# Shaping a helical minibinder against a DUF86 protein

The starting design was an 81-residue minibinder with three helices and an acidic loop, modelled against a DUF86 domain-containing protein from Aurantimonadaceae.

Target: MSPALGEEKLIDALIALHEAYLRCEQATEMTTLERLQVEPFSQLAISKGVEQVGEMSHRVLRKFPSFAAQYSTIPLRESFQLRNRISHGYETLDWNVIWRVATRSVPEFRRQLEPILREAGEDVP

Starting design: LRRDMSPEEAVKYFIELYDEFKRRRDDDDDDDDDDYEEADELDYEFMDFLMEGLRRGDIEKVYDAIARYIRKLIEILERRQ

Modelled complex:
């Protein structure tokens, strides 16, 4: 059966989060860790990707706390905390950490999210 | 955004402006879904153009993506006054 209206708003927020994951991963395909250490435009692309993940994570966490509690292996709060670090400490970022988040953590979060979206009837990769 | 800016200068300018945008958005308790949708679409467009410029090694396209994004952020901020 179709979800109730509140569940539809949750699914929309999860679709947005999934899109943020995908775009962050796509950005990592455009550069390398070596370039990320020294190229401002690579830094901008990767940090923006990670920041968008944190923003969409925050929306899910605030609007749907029951979902966040149920699926706590997706670290929504930690993703938002990293977004805040990027916003307020950009010139002191450790790009090795950012790169690992974008290339290892984010794909794992996406892998956890996609079965949830498939169960809701969404066509995810 | 000026073409004679170095990449470091362009990114610094962007970050400072974007931080101001985020501070205003975070402080605004009456944001509605329409405001989020426009900002989200802007962010998606920005990421797409930025990634395409990086993929091609096309520095001009990257500058254009940054300038376009900044211009649209300013437009959104001015409408909410």
């Amino acid at each position: 059966m179709s979800p109730a209206l509140g569940e539809e708003k949750l699914i929309d927020a999860l679709i947005a989060l999934h899109e943020a994951y995908l775009r962050c991963e796509q950005a990592t395909e455009m550069t390398t860790l070596e370039r990320l250490q020294v190229e401002p435009f690579s830094q901008l692309a990767i940090s923006k990707g990670v920041e968008q993940v944190g923003e969409m994570s925050h929306r899910v966490l605030r609007k749907f706390p029951s979902f966040a509690a149920q699926y706590s292996t997706i670290p929504l709060r930690e993703s938002f905390q990293l977004r805040n670090r990027i916003s307020h400490g950009y010139e002191t970022l450790d790009w090795n950490v950012i790169w690992r988040v974008a290339t290892r953590s984010v794909p794992e979060f996406r892998r956890q999210l996609e079965p949830i979206l498939r169960e809701a009837g969404e066509d995810v990769p | 955004l000026r073409r004679d800016m170095s990449p470091e200068e362009a990114v610094k300018y962007f970050i400072e402006l974007y931080d101001e945008f985020k501070r205003r958005r975070d402080d605004d308790d009456d944001d509605d879904d329409d405001d989020y949708e426009e900002a989200d679409e802007l962010d998606y467009e920005f990421m797409d153009f930025l990634m395409e410029g990086l993929r091609r090694g096309d520095i001009e396209k990257v500058y254009d993506a940054i300038a376009r994004y900044i211009r649209k952020l300013i437009e959104i901020l001015e409408r909410r006054q």

All three helices contributed to a nonpolar patch covering target M30, P40, F41 and L44. Beside it, binder Y18, D43, F46, M47 and Y69 surrounded target K48, while salt bridges reached target R23, E51, E55, R59 and R83.

All structures and binding changes here were computed, not measured. Each mutant was made from and compared with the parent sequence, meaning the best design so far. Swaps always refer to the binder.

## 1. F46E

Set against the parent sequence, F46E was predicted to bind far more weakly. The helix 2 phenylalanine had rested against target K48, and the mutant could not be placed reliably. Glutamate might seem a natural partner for lysine, but the ring's packing probably mattered more than an added charge.

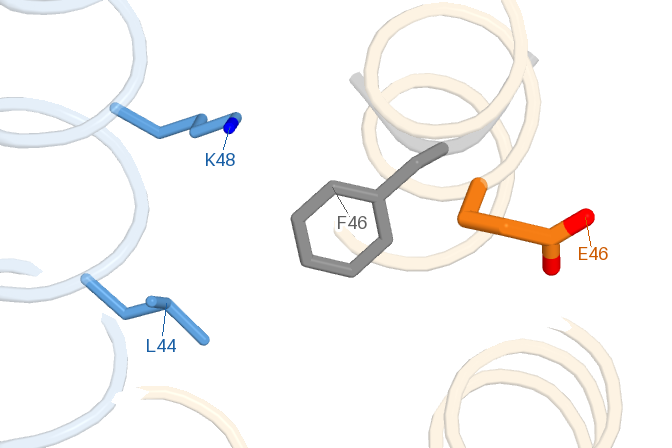
F46E beside target L44 and K48, with the old side chain gray, the new one orange and target residues blue. Dashes in these pictures mark polar contacts in a single prediction; the text follows the consensus of the predictions, so the two can differ.

## 2. D43Y + V62A

Under D43Y + V62A, predicted binding was strongly disfavoured. D43 in helix 2 had formed a salt bridge with target K48 and a hydrogen bond with Q52, while V62 in helix 3 had touched target F41. No dependable pose emerged. Either crowding by tyrosine or a cavity left by alanine could have been responsible.

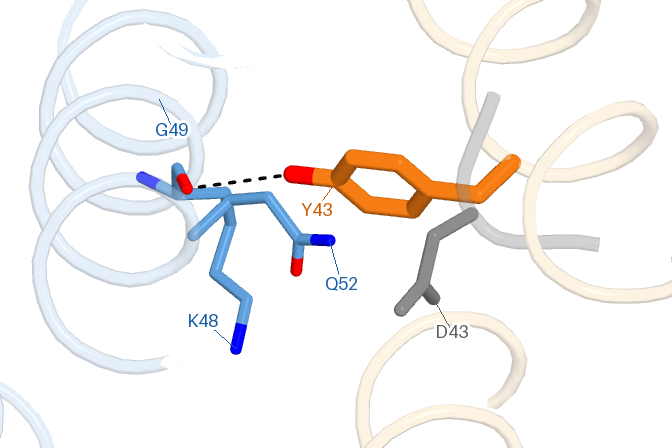
D43Y near target K48, G49 and Q52.

## 3. F14Y

F14Y produced tighter predicted binding. The helix 1 ring still lay against target L44, and its new hydroxyl hydrogen-bonded to target K48. Tyrosine apparently suited this boundary between nonpolar and charged surface. The mutant became the parent sequence.

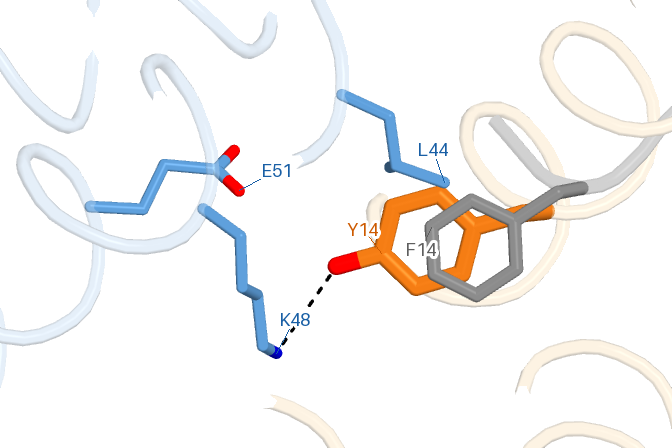
F14Y among target L44, K48 and E51.

## 4. D19P + D31E

Predicted binding of D19P + D31E was far inferior. Position 19 almost lost touch with target S87, and the longer acid at loop position 31 gave up a salt bridge to target R62 and packing on K63. Proline lacks the backbone hydrogen a helix needs and may have distorted helix 1, although the swaps were not separated.

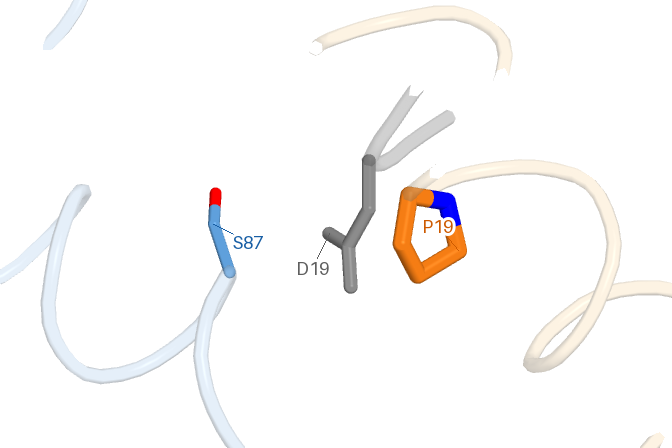
D19P beside target S87.

## 5. Y14D + D19R

With Y14D + D19R, the modelled interaction was heavily disfavoured. Aspartate kept neither of the tyrosine's contacts with target L44 and K48, while arginine reached target Y90 instead of S87. The binder shifted, and its P7 and V11 left target P40. Losing the ring plausibly unseated helix 1, though arginine may have contributed.

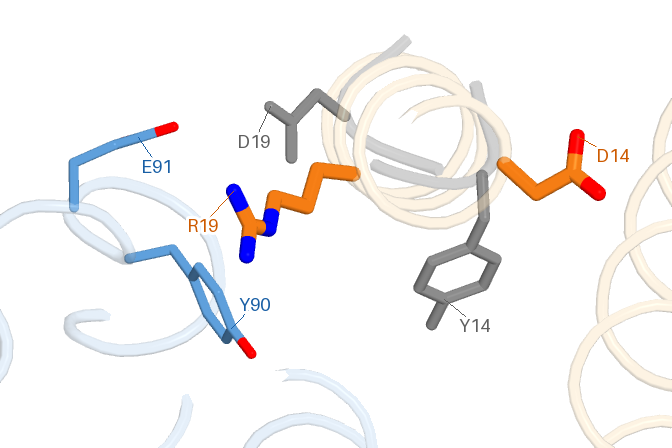
Y14D + D19R near target Y90 and E91, with the old binder laid onto the new pose.

## 6. I15M + K22P

I15M + K22P gave much looser predicted binding. Methionine preserved the contact with target Y90, but proline lost the lysine's salt bridge to target E51, hydrogen bond to S87 and packing on R83. Binder Y18 also lost its hydrogen bonds, consistent with proline disturbing helix 1.

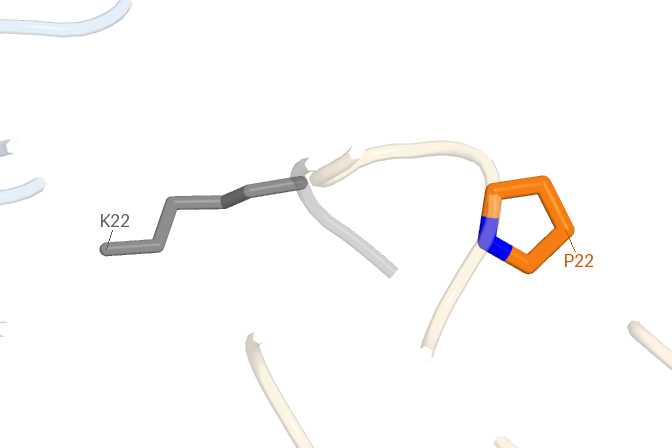
K22P, with the old binder laid onto the new pose and no target residue close enough to draw.

## 7. K22A + L50Q

Against the parent sequence, K22A + L50Q was predicted to be inferior. Alanine gave up the lysine's polar bonds and only grazed target R83. In helix 2, glutamine kept the leucine's contact with target A45 but lost L44. Either the shortened side chain or the added polarity in a nonpolar patch could explain the decline.

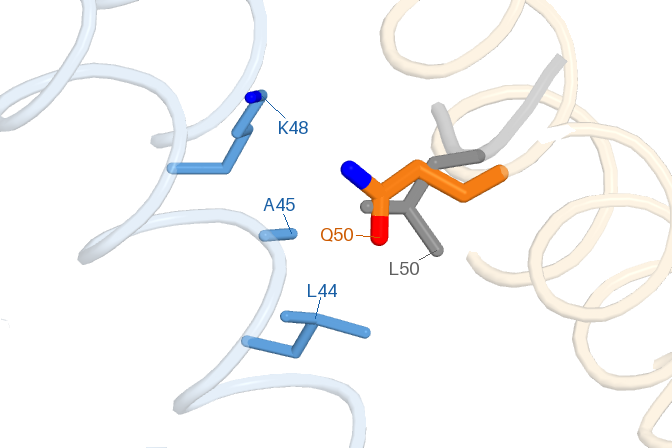
L50Q beside target L44, A45 and K48.

## 8. Y18N + D29R

Under Y18N + D29R, predicted binding was favoured. Tyrosine had hydrogen-bonded to target K48 and Q52, whereas the compact asparagine linked K48 and E51. Loop position 29 had scarcely reached target R62, and arginine found no lasting partner there. The contacts did not establish which swap helped, and both were carried forward.

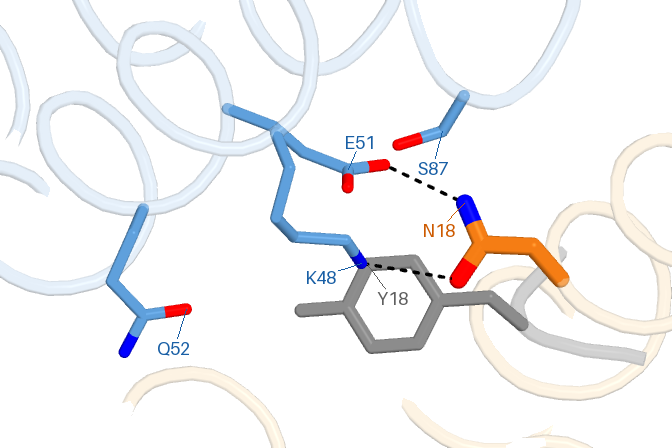
Y18N among target K48, E51, Q52 and S87.

## 9. K22I + R23N

K22I + R23N produced looser predicted binding. Isoleucine still touched target E51 but could not keep the salt bridge that lysine now made with target E55. Asparagine, shorter than arginine, nearly lost target H88. Long polar side chains seemed better suited to this part of helix 1.

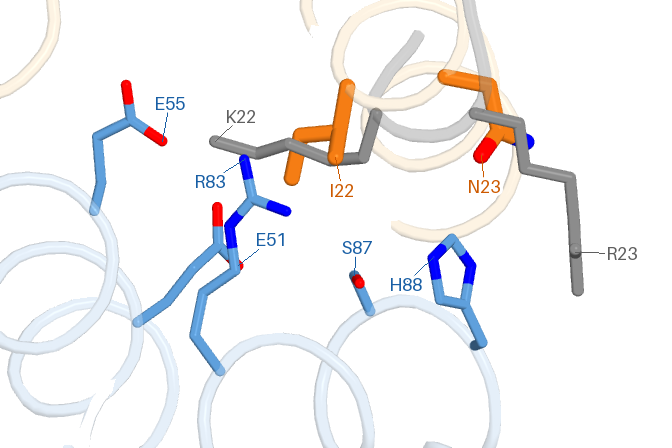
K22I + R23N near target E51, E55, R83, S87 and H88.

## 10. I15Q + Y44N

The I15Q + Y44N mutant was computed to bind better than the parent sequence. Glutamine stayed against target Y90. In helix 2, tyrosine had spread across target E19, A20, R23 and Q52, whereas asparagine touched only R23 and hydrogen-bonded to it. A small amide may have fitted this polar surface more easily, but neither swap was tested alone. Both were kept.

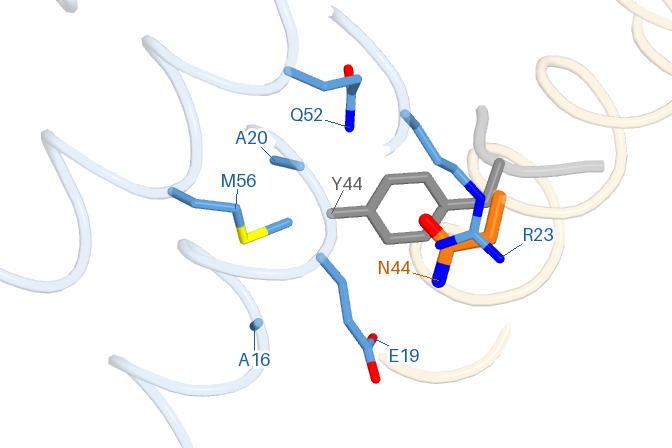
Y44N near target E19, A20, R23 and Q52.

## 11. N18Y

Under N18Y, predicted binding was essentially unaffected. The restored tyrosine hydrogen-bonded to target K48 and Q52 in place of K48 and E51. Either side chain evidently served, which cautioned against crediting asparagine alone for the gain in mutant 8. The parent sequence kept N18.

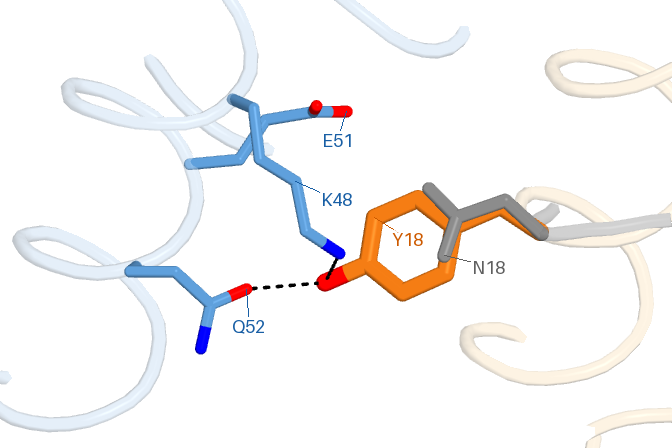
N18Y beside target K48, E51 and Q52.

## 12. M47E + D48E

M47E + D48E loosened predicted binding. In helix 2, E47 still lay against target R23 and K48 and exchanged G49 for Q52, but formed no salt bridge. E48 lost the aspartate's bridge to target R23. Partly burying an unpaired charge at position 47 may have been costly.

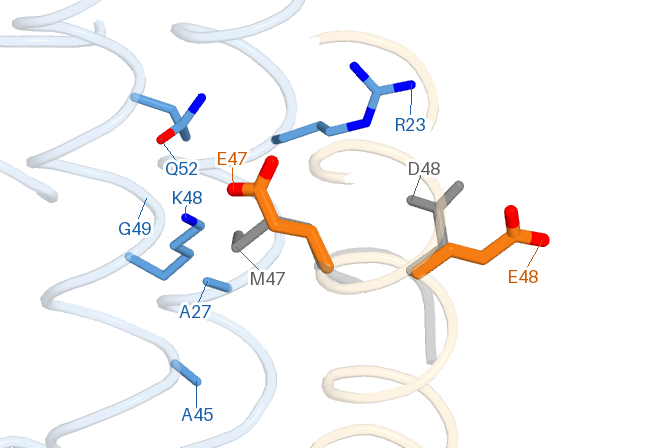
M47E + D48E near target R23, K48, G49 and Q52.

## 13. D40N

D40N was indistinguishable from the parent sequence in predicted binding and was not kept. The helix 2 salt bridge to target R59 gave way to a hydrogen bond with target Q52 and packing on M56. Binder D33 picked up R59, perhaps compensating.

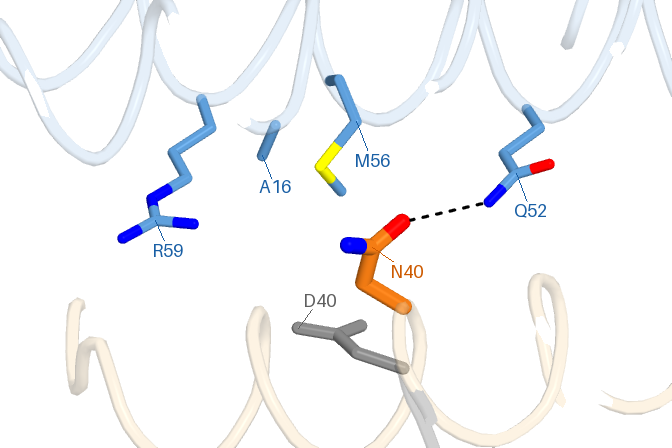
D40N among target Q52, M56 and R59.

## 14. E8V + Q15L

With E8V + Q15L, the predicted interaction was disfavoured. Both helix 1 positions kept their partners, target P40 and Y90 respectively, so the contacts did not explain the loss. Making these two positions nonpolar together brought no benefit.

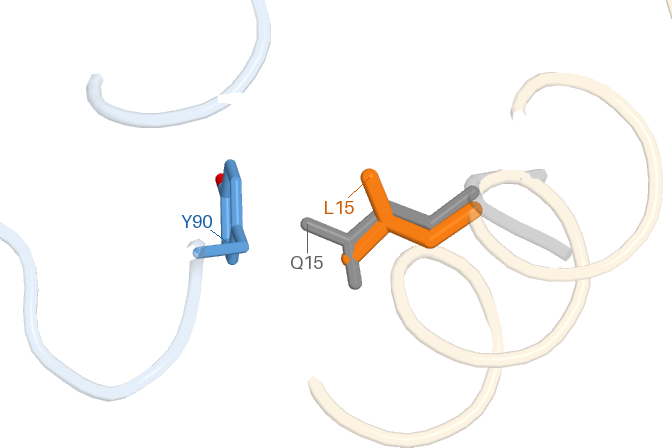
Q15L beside target Y90.

## 15. D32H + L54G

D32H + L54G produced far looser predicted binding. Histidine lost the loop's salt bridges to target K9 and K63. Leucine had rested on target M30 and F41, whereas glycine hardly reached M30, and helix 1 also lost contacts with target P40 and F41. Glycine probably hollowed out the nonpolar patch, though the lost bridges could also have mattered.

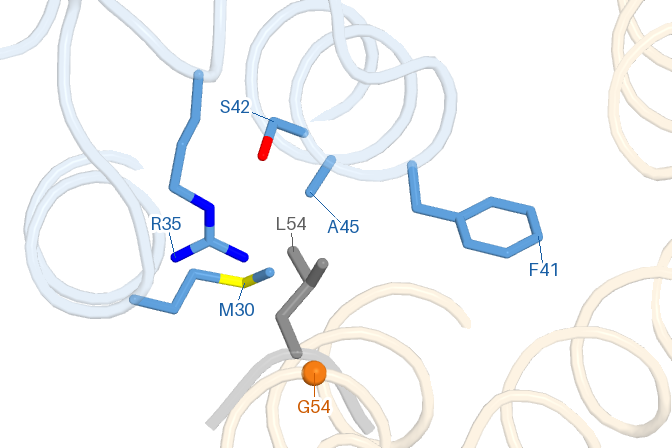
L54G near target M30, F41 and A45.

## 16. D19L

Predicted binding of D19L matched that of the parent sequence, which was retained. Leucine touched target H88 instead of S87. Aspartate was therefore dispensable here, suggesting that its removal alone did not account for mutants 4 and 5.

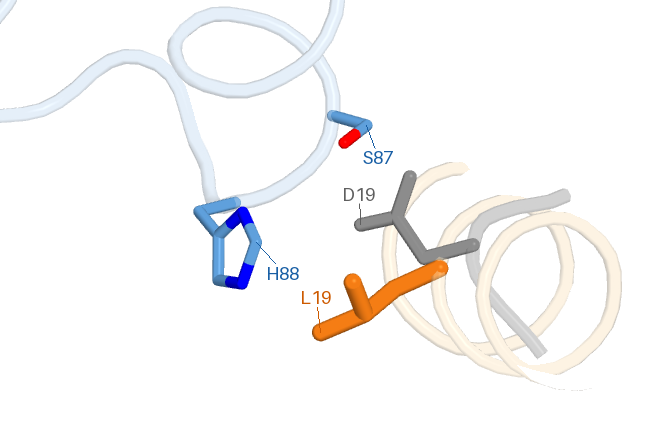
D19L beside target S87 and H88.

## 17. P7E + Q15R

Under P7E + Q15R, the modelled interaction was largely unchanged. Glutamate took over the proline's contacts with target P40 and F41. Arginine stayed on target Y90 and added a salt bridge to E51, perhaps offset by repulsion between that glutamate and binder D19. Neither swap was kept.

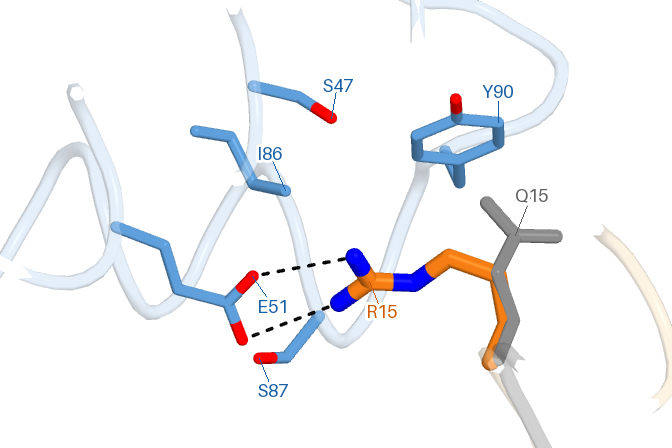
Q15R near target E51, S87 and Y90.

## 18. M47L + D48Y

M47L + D48Y gave equivalent predicted binding and was not carried forward. Leucine remained against target R23 and K48, while tyrosine gave up the salt bridge to R23. That bridge thus appeared expendable, making E47 the likelier problem in mutant 12.

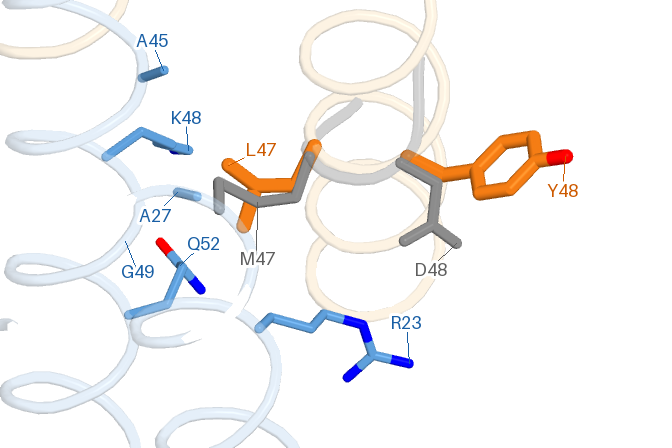
M47L + D48Y near target R23, K48 and G49.

## 19. D43S + M47N

Set against the parent sequence, D43S + M47N was predicted to bind about as well. Serine replaced the salt bridge to target K48 with a hydrogen bond, and asparagine still touched target R23 and K48. Neutral polar side chains apparently sufficed at both positions, but the parent sequence was retained.

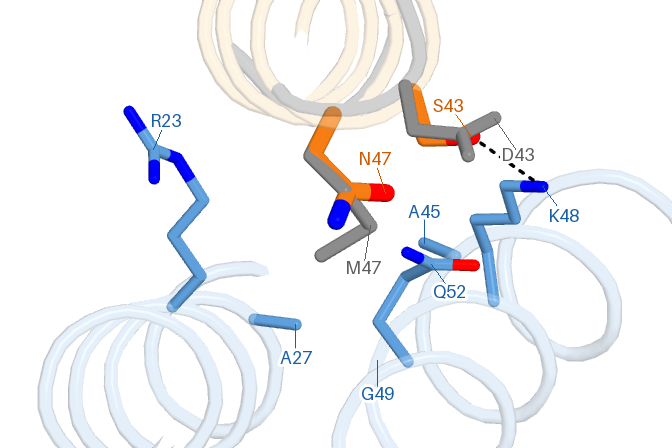
D43S + M47N near target R23, K48, G49 and Q52.

## The final design

Mutant 10 was the best overall, carrying F14Y, I15Q, Y18N, D29R and Y44N. It had a confidently modelled interface and far stronger predicted binding than the starting design.

Final design: LRRDMSPEEAVKYYQELNDEFKRRRDDDRDDDDDDYEEADELDNEFMDFLMEGLRRGDIEKVYDAIARYIRKLIEILERRQ

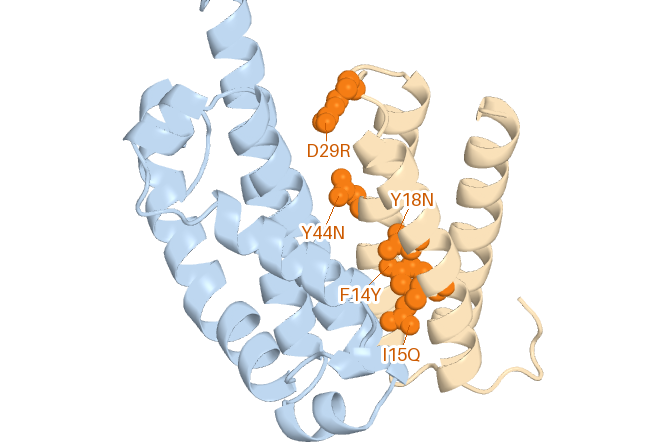
The final complex, with the target pale blue, the binder pale orange and side chains changed from the start shown as orange spheres.

## What the target wanted

The predictions favoured nonpolar cover over target M30, F41, L44 and A45, supplied by binder V11, L50, L54 and helix 3. Mutants that shrank this cover or made it polar lost ground, although each carried a second swap.

The clearest evidence concerned the rings near target L44 and K48. Binder position 46 preferred phenylalanine to glutamate, and position 14 preferred tyrosine to phenylalanine, even though the tyrosine's hydrogen bond was absent from the final model. Around target K48, the predictions accepted hydrogen-bonding side chains at binder position 18, small polar ones at 43 and uncharged ones at 47.

Further out, they favoured keeping binder K22 and the loop aspartates 31 and 32, which faced target K9, R62 and K63, along with the pairs N18 with R29 and Q15 with N44. These preferences all rested on paired swaps. The salt bridges from binder positions 40 and 48 appeared replaceable.

The changes to avoid, by these predictions, were proline within helix 1, glycine at binder position 54, and acids at 14, 46 or 47, however inviting the nearby target lysine looked.